# Redesigning an antibody Fv against a CcdB family protein

The target was a CcdB family protein from Alteromonadaceae: MNFTQFSLCEAYEQRLVILTNTLFNDVESILVAPIQIQAERILIKGLQIPLIINDTNCYVDLLDIATISKKNIKPVACSDLSEYRTAIKAGLDLLIDGF

The starting Fv, numbered sequentially along each chain: VH: QVQLQQSGAELVKPGASVKLSCKASGYISTRRIMYWVKQRPGQGLEWIGEINFNNGNTNFNEKFKSKATLTVDKSSSTAYMQLSSLTSEDSAVYYCTRGPTFDYWGQGTLVTVSA VL: DIQMTQSPASLSVSVGETVTITCRASENIDNGLAWYQQKQGKSPQLLVYAADYLDDGVPSRFSGSGSGTQYSLKINSLQSEDFGSYYCQHLEIGSYTFGGGTKLEIK

Predicted starting complex, target first:
């Protein structure tokens, strides 16, 4: 099964954004991060990336990244989060490099 | 196998409050989100709101924001919905369901508001 | 807010016929659409998600199609157990709006 980087999927009853580059469509494990409702929470700058879906404040939670088997994903609405690439990559750099 | 077991039917008076429960059993993720849906007799379905078991975060249909309060008890894997200031418009069957694809539903709880 | 307009409101049909139910969204929903069946006195059951993916265990006589603002559920060779109500739904964070429903009755 093929996947698209920065698209949304469902697995384990959560909405997830796919972070693994689509060039690696032969792998069985993919890197993902959950999409959470922000509600009234103050986000951790740089590591919880704010976004808006249907006028609802959400965030990509890079503090909760994981790998999953691509066999377990379900497609969800075709939301393309590639506009958040720079913020997401900066957050991953922050996690790994500290800056 | 996940199963959603809802509390029994309620007969209540206008102005009162009622607290409905939905217990999940089987495999339970701490990141599970529970959704609540209303269905009035002979009418369609309305989404009420959702609650995250992990952090207690909620999101509501604006129509229900002042009507419903959602809570969870992680230790018992149970979600709760309290409906306040009940009127005849609140007489309905209330479902809990899991998401994001609403592929499992509780059996529903009938709430009847009668003077 | 996204509105979902479902048609027809009711159908009277015979076993063996092919049925199409339509659902229109007030704006593009990018295939974020599900279909449900609800039999009298029972909970809704998921049939289709993401516009055209069949849920596990759903008979292949059911199919979903569409894109953008226009979506359809098709039932080929209707069976007696298919009578009941059908609902479409915009299925996305912040909007879980259901259509008004279609009641499918035996002729």
């Amino acid at each position: 099964m093929n996947f698209t980087q920065f698209s949304l999927c469902e697995a384990y009853e959560q909405r997830l954004v796919i972070l693994t580059n689509t060039l690696f469509n032969d792998v069985e494990s993919i890197l993902v991060a959950p999409i959470q409702i922000q509600a009234e929470r103050i986000l951790i700058k740089g590591l919880q990336i704010p976004l808006i879906i249907n006028d609802t404040n959400c965030y990509v939670d890079l503090l909760d990244i994981a790998t999953i088997s691509k066999k377990n994903i379900k497609p969800v609405a075709c939301s393309d989060l590639s506009e958040y690439r720079t913020a997401i990559k900066a957050g991953l750099d922050l996690l790994i490099d500290g800056f | 196998q996940v199963q959603l077991q809802q509390s029994g039917a309620e007969l209540v008076k206008p102005g009162a409050s009622v607290k409905l429960s939905c217990k999940a059993s089987g495999y339970i993720s701490t990141r599970r989100i529970m959704y609540w849906v209303k269905q009035r007799p002979g009418q369609g379905l309305e989404w009420i709101g959702e609650i995250n078991f992990n952090n207690g975060n909620t999101n509501f249909n604006e129509k229900f924001k002042s009507k419903a309060t959602l809570t969870v008890d992680k230790s018992s894997s149970t979600a709760y919905m309290q409906l306040s200031s009940l009127t005849s418009e609140d007489s309905a069957v209330y479902y809990c369901t899991r998401g994001p694809t609403f592929d499992y539903w509780g059996q529903g709880t009938l709430v009847t508001v009668s003077a | 807010d996204i509105q979902m307009t479902q048609s027809p409101a009711s159908l009277s049909v015979s076993v063996g016929e092919t049925v199409t139910i339509t659902c229109r969204a007030s704006e593009n929903i990018d295939n974020g659409l599900a279909w449900y069946q609800q039999k009298q006195g029972k909970s809704p059951q998921l049939l289709v998600y993401a516009a055209d993916y069949l849920d596990d265990g759903v008979p292949s006589r059911f199919s979903g199609s569409g894109s953008g603002t226009q979506y359809s559920l098709k039932i080929n060779s209707l069976q007696s157990e298919d009578f009941g109500s059908y609902y479409c739904q915009h299925l996305e964070i912040g909007s879980y709006t259901f259509g008004g429903g279609t009641k499918l009755e035996i002729k």

All structures and binding effects described here came from computation, not from measurement.

## VH Arg31Lys and VH Pro100Asp

This variant was predicted to bind more weakly than the starting design, which remained the incumbent. VH Arg31 had lain against target Gln14 and formed a salt bridge with Asp64. VH Pro100, in CDR-H3, had nestled among target Glu10, Glu13, Gln14 and Arg15. The variant had no reliable pose, but an aspartate between two glutamates may have been repelled.

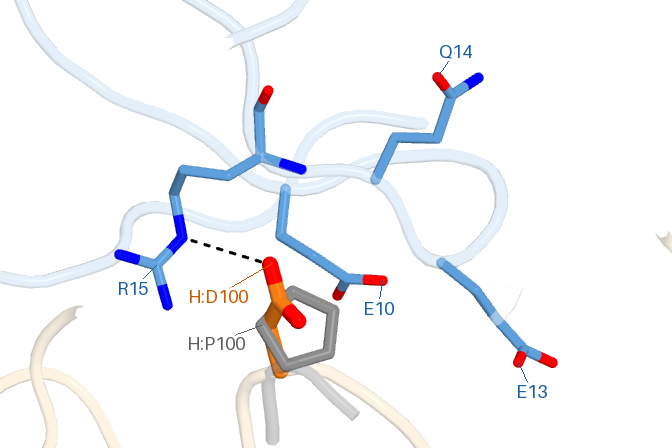
VH Pro100Asp beside target Glu10, Glu13, Gln14 and Arg15, with the old side chain gray, the new one orange and target residues blue. Here and below, any dashes link polar atoms that lie close in one sampled model; a bond that most other predictions lack is treated as absent in the text.

## VH Asn57Lys and VL Glu92Arg

Computed binding went down sharply, and the complex could not be modelled with confidence. VH Asn57 had rested on target Ala39. VL Glu92 had paired with target Arg15, touched Ile53 and hydrogen-bonded to Ser79. Reversing its charge plausibly turned attraction to Arg15 into repulsion, though either change could have been responsible.

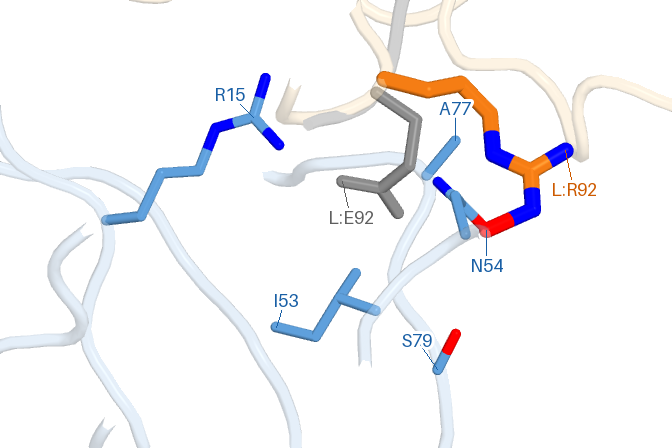
VL Glu92Arg with target Arg15, Ile53, Asn54, Ala77 and Ser79.

## VL Ile29Val and VL Tyr96Met

These changes were predicted to be highly damaging and left the pose uncertain. VL Ile29 had made no steady target contact, and VL Tyr96 had only grazed target Arg15. Such sparse contacts did not explain the loss; the two residues may have supported the shapes of their loops.

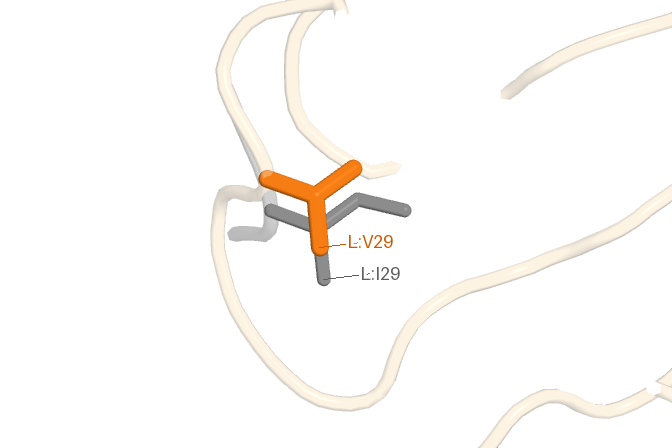
VL Ile29Val, laid onto the earlier design's pose, with no target residue near enough to draw.

## VL Tyr49Gln and VL Tyr53Val

Predicted binding was reduced. Both VL tyrosines had leaned on target Pro75, and Tyr49, a framework residue, also on Lys74. No dependable pose emerged. Aromatic faces pack well against proline, so removing both rings probably cost useful surface.

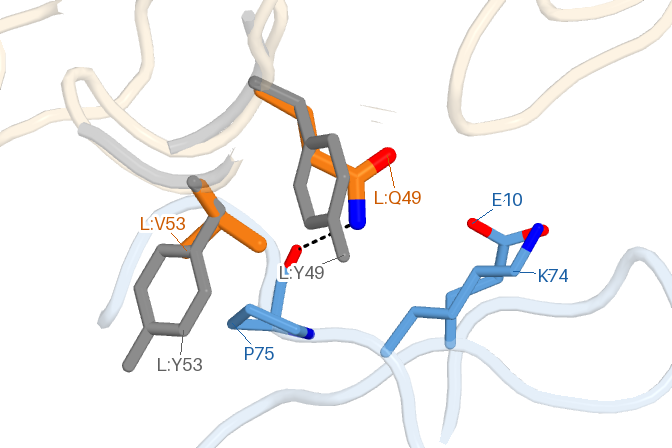
VL Tyr49Gln and Tyr53Val with target Glu10, Lys74 and Pro75.

## VH Asn57Gln and VH Thr101Asn

The pair was computed to be strongly unfavorable, with no trustworthy pose. VH Thr101 had hydrogen-bonded to target Glu10 and Lys74, and asparagine may not have matched its geometry. Alternatively, glutamine may have been too long for the place VH Asn57 had occupied against target Ala39.

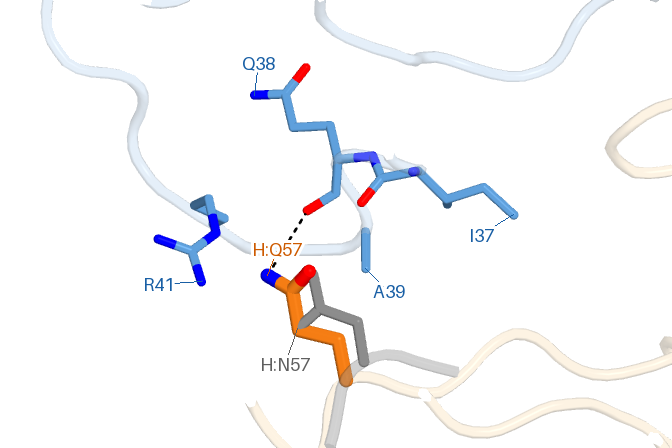
VH Asn57Gln with target Ile37, Gln38, Ala39 and Arg41.

## VH Ser29Tyr and VL Ser95Asp

Computed binding went down. VH Ser29 had just brushed target Tyr12, and VL Ser95 had done the same to target Asn54. With so little contact beforehand and no firm pose afterward, the cause was unclear.

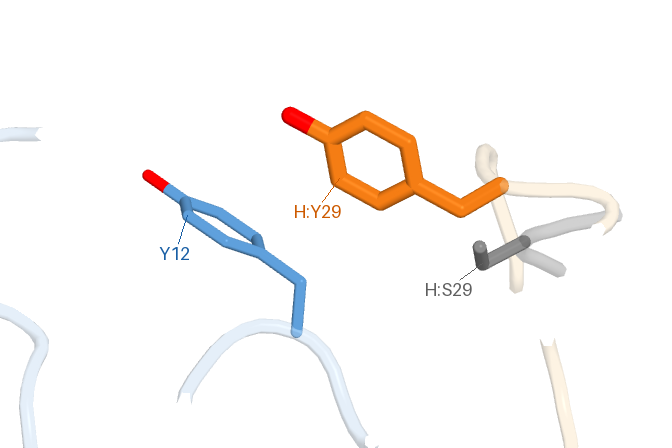
VH Ser29Tyr beside target Tyr12.

## VH Asp103Gly and VL Tyr53Asp

This variant was predicted to bind much more weakly, and its placement was uncertain. Glycine could not supply the salt bridge from VH Asp103 to target Lys74, and aspartate was a poor substitute for the VL Tyr53 ring on target Pro75. Weakening two neighboring contacts at once may explain the size of the loss.

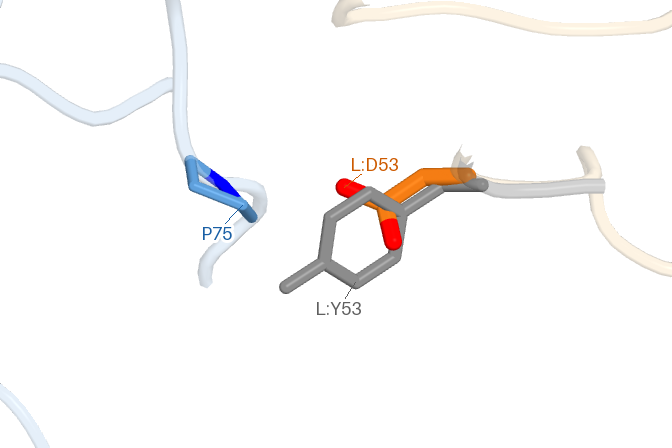
VL Tyr53Asp beside target Pro75.

## VH Arg31Lys and VH Pro100Val

Predicted binding was improved, and this variant became the incumbent. VH Val100 kept proline's contacts with target Glu10, Glu13, Gln14 and Arg15. VH Lys31 only skimmed target Glu13, without arginine's bridge to Asp64, and VH Thr101 lost a hydrogen bond to target Glu10, so the contacts did not explain the gain. The first variant had also carried Lys31, however, so the comparison favored valine over aspartate at VH 100.

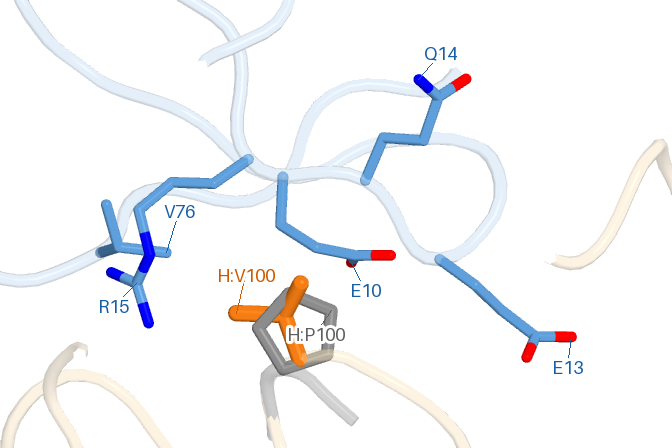
VH Pro100Val with target Glu10, Glu13, Gln14, Arg15 and Val76.

## VL Ile29Val and VL Gly32Met

Against the new incumbent, computed binding fell steeply, and no convincing pose was found. VL Gly32 had sat at the edge of target Ala77, where methionine may have lacked room. VL Ile29 had no steady target contact, yet Ile29Val had now appeared in two large predicted losses and was also suspect.

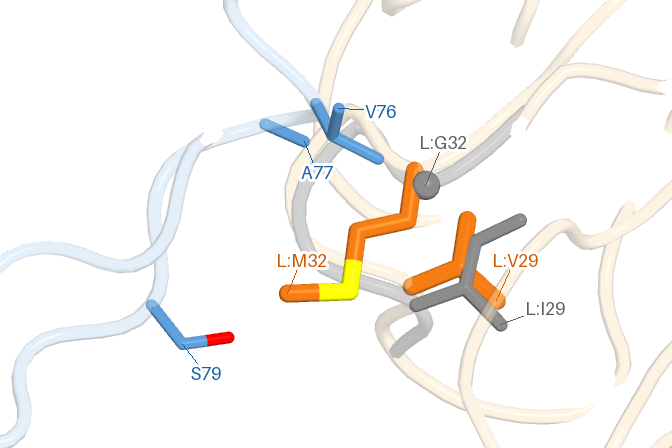
VL Gly32Met and Ile29Val with target Val76, Ala77 and Ser79.

## VH Arg32Phe and VH Asp103Glu

These changes were predicted to be advantageous and were both carried forward. VH Arg32 had lacked a steady target contact, whereas phenylalanine lay against target Glu13. VH Glu103 gave up aspartate's bridge to target Lys74 and approached the like charge of Glu10, while VL Ser95 gained contact with target Asn54. The added packing may have outweighed the poorer electrostatics, but neither change was tested alone.

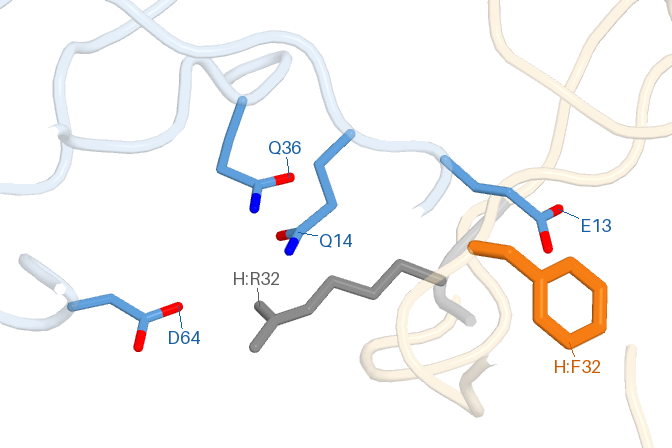
VH Arg32Phe with target Glu13, Gln14, Gln36 and Asp64.

## VH Gly99Asn and VL Gly32Thr

The variant was predicted to bind more weakly than the incumbent. Both glycines had made only glancing contact. VH Asn99 now pressed on target Glu10 and Glu13, VL Thr32 met target Ala77, and VL Asp55 gained a bridge to target Lys74. However, VH Val100 lost target Glu13 and VL Ser95 lost target Asn54. Filling the glycine positions may have displaced their neighbors or strained the loops.

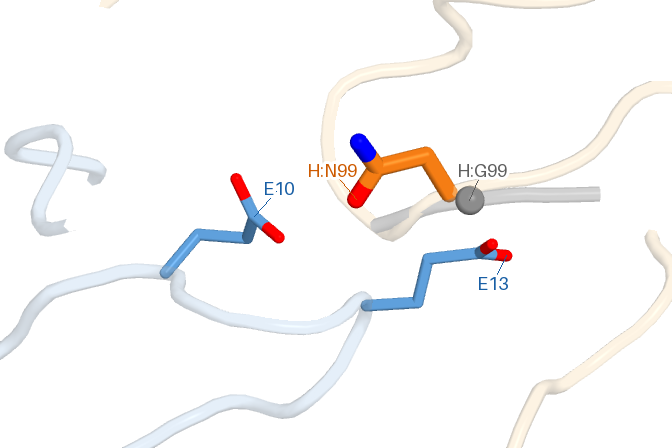
VH Gly99Asn with target Glu10 and Glu13.

## VL Tyr49His and VL Ser95Trp

Predicted binding was essentially unchanged, so the incumbent stayed. VL His49 traded tyrosine's packing on target Lys74 and Pro75 for a hydrogen bond to the Pro75 backbone. VL Trp95, despite its size, only grazed target Asn54 and Thr56. VL Glu92 gained contact with Asn54, while packing on target Cys78 and Thr56 loosened. The gains and losses apparently balanced.

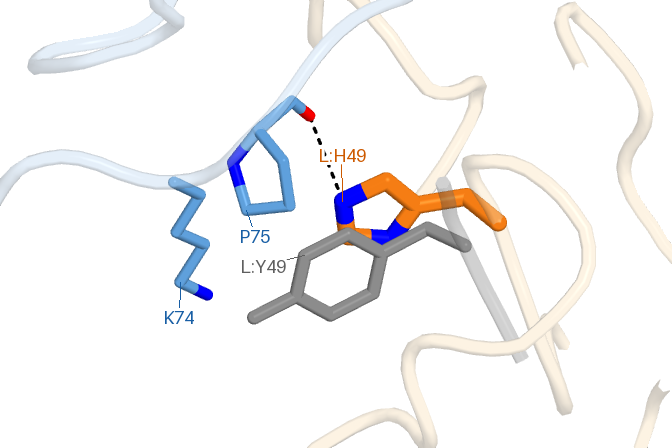
VL Tyr49His with target Lys74 and Pro75.

## VL Asp30Asn and VL Leu91Val

Computed binding went up, making this variant the incumbent. VL Asn30 kept the backbone-to-backbone hydrogen bond and packing with target Cys78, and added contact with Ser79. VL 91 remained marginal, shifting from target Arg15 to Val76.

Elsewhere, VH Glu50 replaced VL Glu92 as the salt-bridge partner of target Arg15. VH Val100 lost target Glu13 but gained Val76 and a backbone hydrogen bond to Glu10. The benefit may have come from this wider resettling, and could not be assigned to one change.

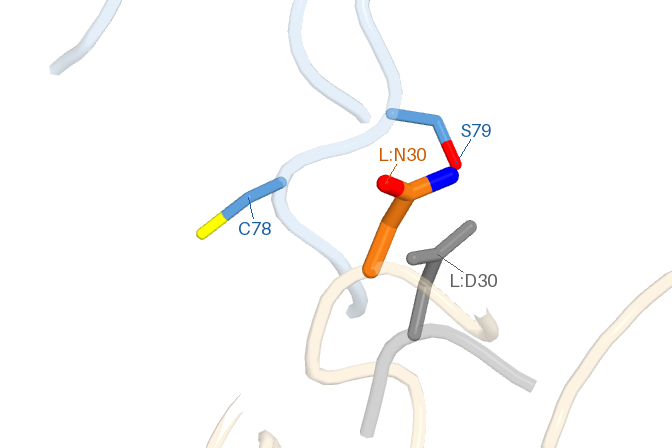
VL Asp30Asn with target Cys78 and Ser79.

## VH Thr101Val and VL Asn31Gly

This pair was computed to be unfavorable. At VH 101, threonine and valine alike made only slight contact with target Glu10. VL Gly31 lost asparagine's packing on target Cys78, while VL Asn30 slipped off target Ser79 and VL Ala50 off Val76. A looser hold on this stretch was the likelier cause, despite new contact between VH Glu103 and target Lys74.

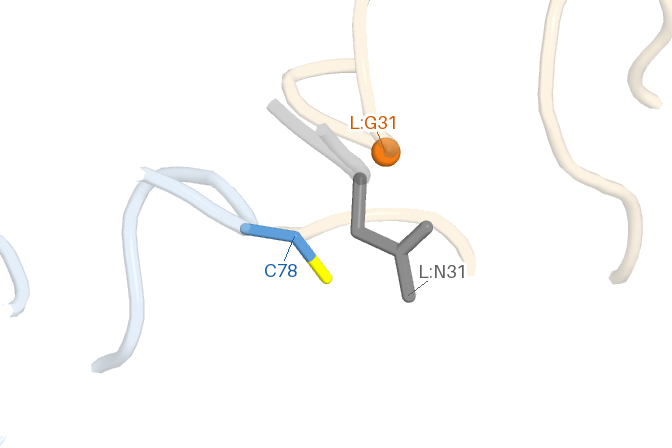
VL Asn31Gly beside target Cys78.

## VH Ile33Glu and VL Asn30Ser

The changes were predicted to be tolerated, without displacing the incumbent. VH Glu33 formed a salt bridge with target Arg15, which isoleucine had scarcely reached. VL Ser30 lost target Ser79 but kept the backbone bond to Cys78, as both aspartate and asparagine had. The new bridge may have offset the lost packing, or added little because VH Glu50 already engaged Arg15.

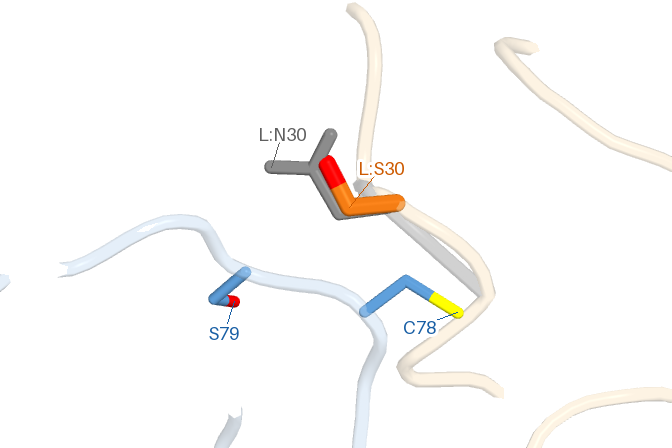
VL Asn30Ser with target Cys78 and Ser79.

## VH Ile33Leu and VH Val100Lys

Predicted binding was greatly reduced. VH Leu33 stayed as peripheral as isoleucine. VH Lys100 kept the backbone bond to target Glu10, but lost valine's packing on Gln14 and Arg15 and brought a positive charge near Arg15. New hydrogen bonds to target Lys74 and Ser79 did not compensate. Taken with the earlier aspartate, this suggested that a site flanked by both charges suited neither.

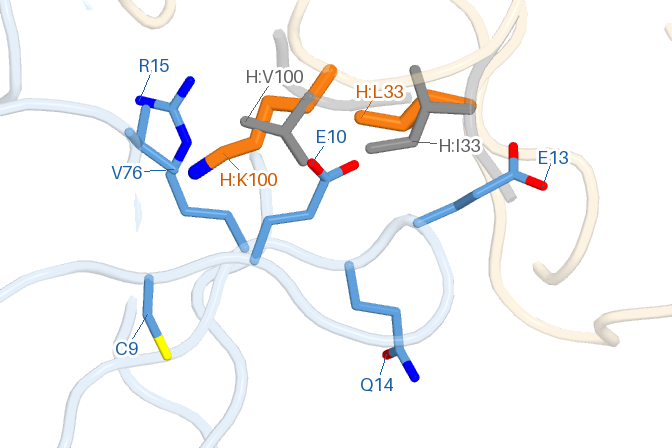
VH Val100Lys and Ile33Leu with target Cys9, Glu10, Glu13, Gln14, Arg15 and Val76.

## VL Leu33Glu and VL Gly94Lys

Computed binding stayed about level, and the incumbent was retained. VL Glu33 lost leucine's faint touch on target Val76, and VL Lys94 skirted target Asn54 and Thr56 as glycine had. VL Glu92 gained Asn54, but several VH contacts disappeared, including the Glu50 bridge to target Arg15. The contacts did not explain why those losses cost so little.

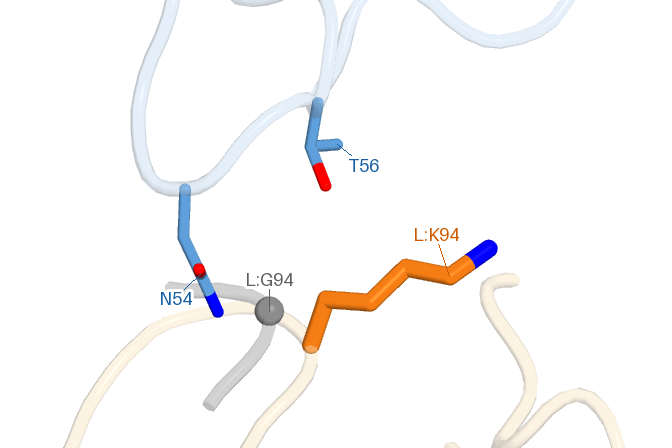
VL Gly94Lys with target Asn54 and Thr56.

## VH Ser29Leu and VL Gly32Trp

This variant was predicted to bind far more weakly. Both positions had contributed little contact. VH Leu29 now lay on target Tyr12 and Glu13, and VL Trp32 covered target Leu8, Val76, Ala77 and Ser79 and hydrogen-bonded to the Cys78 backbone. Meanwhile VH Glu50 lost target Arg15, VL Asn30 lost Ser79 and VL Ala50 lost Pro75. The added bulk may have pushed the interface out of register, consistent with the earlier enlargements at both positions.

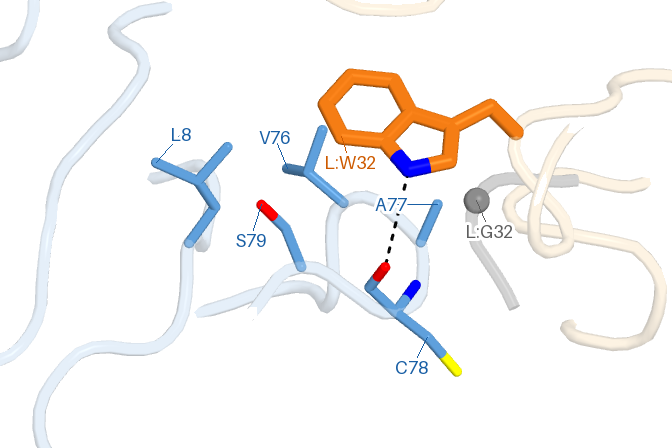
VL Gly32Trp with target Leu8, Val76, Ala77, Cys78 and Ser79.

## The final design

The best design overall combined VH Arg31Lys, Arg32Phe, Pro100Val and Asp103Glu with VL Asp30Asn and Leu91Val: VH: QVQLQQSGAELVKPGASVKLSCKASGYISTKFIMYWVKQRPGQGLEWIGEINFNNGNTNFNEKFKSKATLTVDKSSSTAYMQLSSLTSEDSAVYYCTRGVTFEYWGQGTLVTVSA VL: DIQMTQSPASLSVSVGETVTITCRASENINNGLAWYQQKQGKSPQLLVYAADYLDDGVPSRFSGSGSGTQYSLKINSLQSEDFGSYYCQHVEIGSYTFGGGTKLEIK

It was predicted to bind much more tightly than the starting design, with a confidently modelled interface. In this model, VH Lys31 and Glu103 bridged to target Asp64 and Lys74 respectively, contacts absent when those changes first entered the incumbent. VH Glu103 still lay near target Glu10.

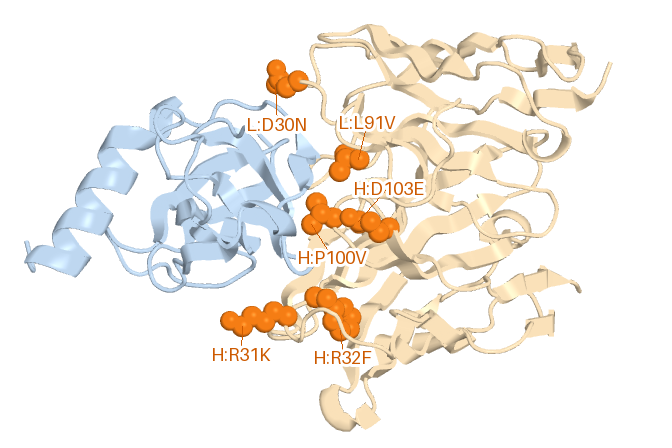
The final complex, with the target pale blue, the binder pale orange and side chains that differ from the start as orange spheres.

## What this target wants from a binder

The predictions favored a compact, uncharged side chain at VH 100, where valine met target Glu10, Gln14, Arg15 and Val76. Beside it, VH Phe32 and Arg98 engaged target Glu13. Target Arg15 took an acidic partner, VH Glu50, and hydrogen bonds from VH Tyr35 and VL Tyr96. VL Ile93 supplied nonpolar packing against target Ile37, Ile53 and Cys58, and VH Asn57 held the Ile37 backbone.

Along target Lys74 to Ser79, the predictions favored rings at VL 49 and 53 over Pro75, and acids at VH 103 and VL 55 near Lys74. Small polar residues suited VL 30 and 31, with the backbone of VL 30 bonded to Cys78.

They disfavored variants with charge at VH 100, arginine at VL 92, larger residues at VL Gly32, VH Ser29 or VH Gly99, or replacements of VL Ile29, VH Asn57 or VH Thr101. Because changes came in pairs, each warning was provisional. Extra contacts alone did not improve predicted binding, particularly when established ones were lost.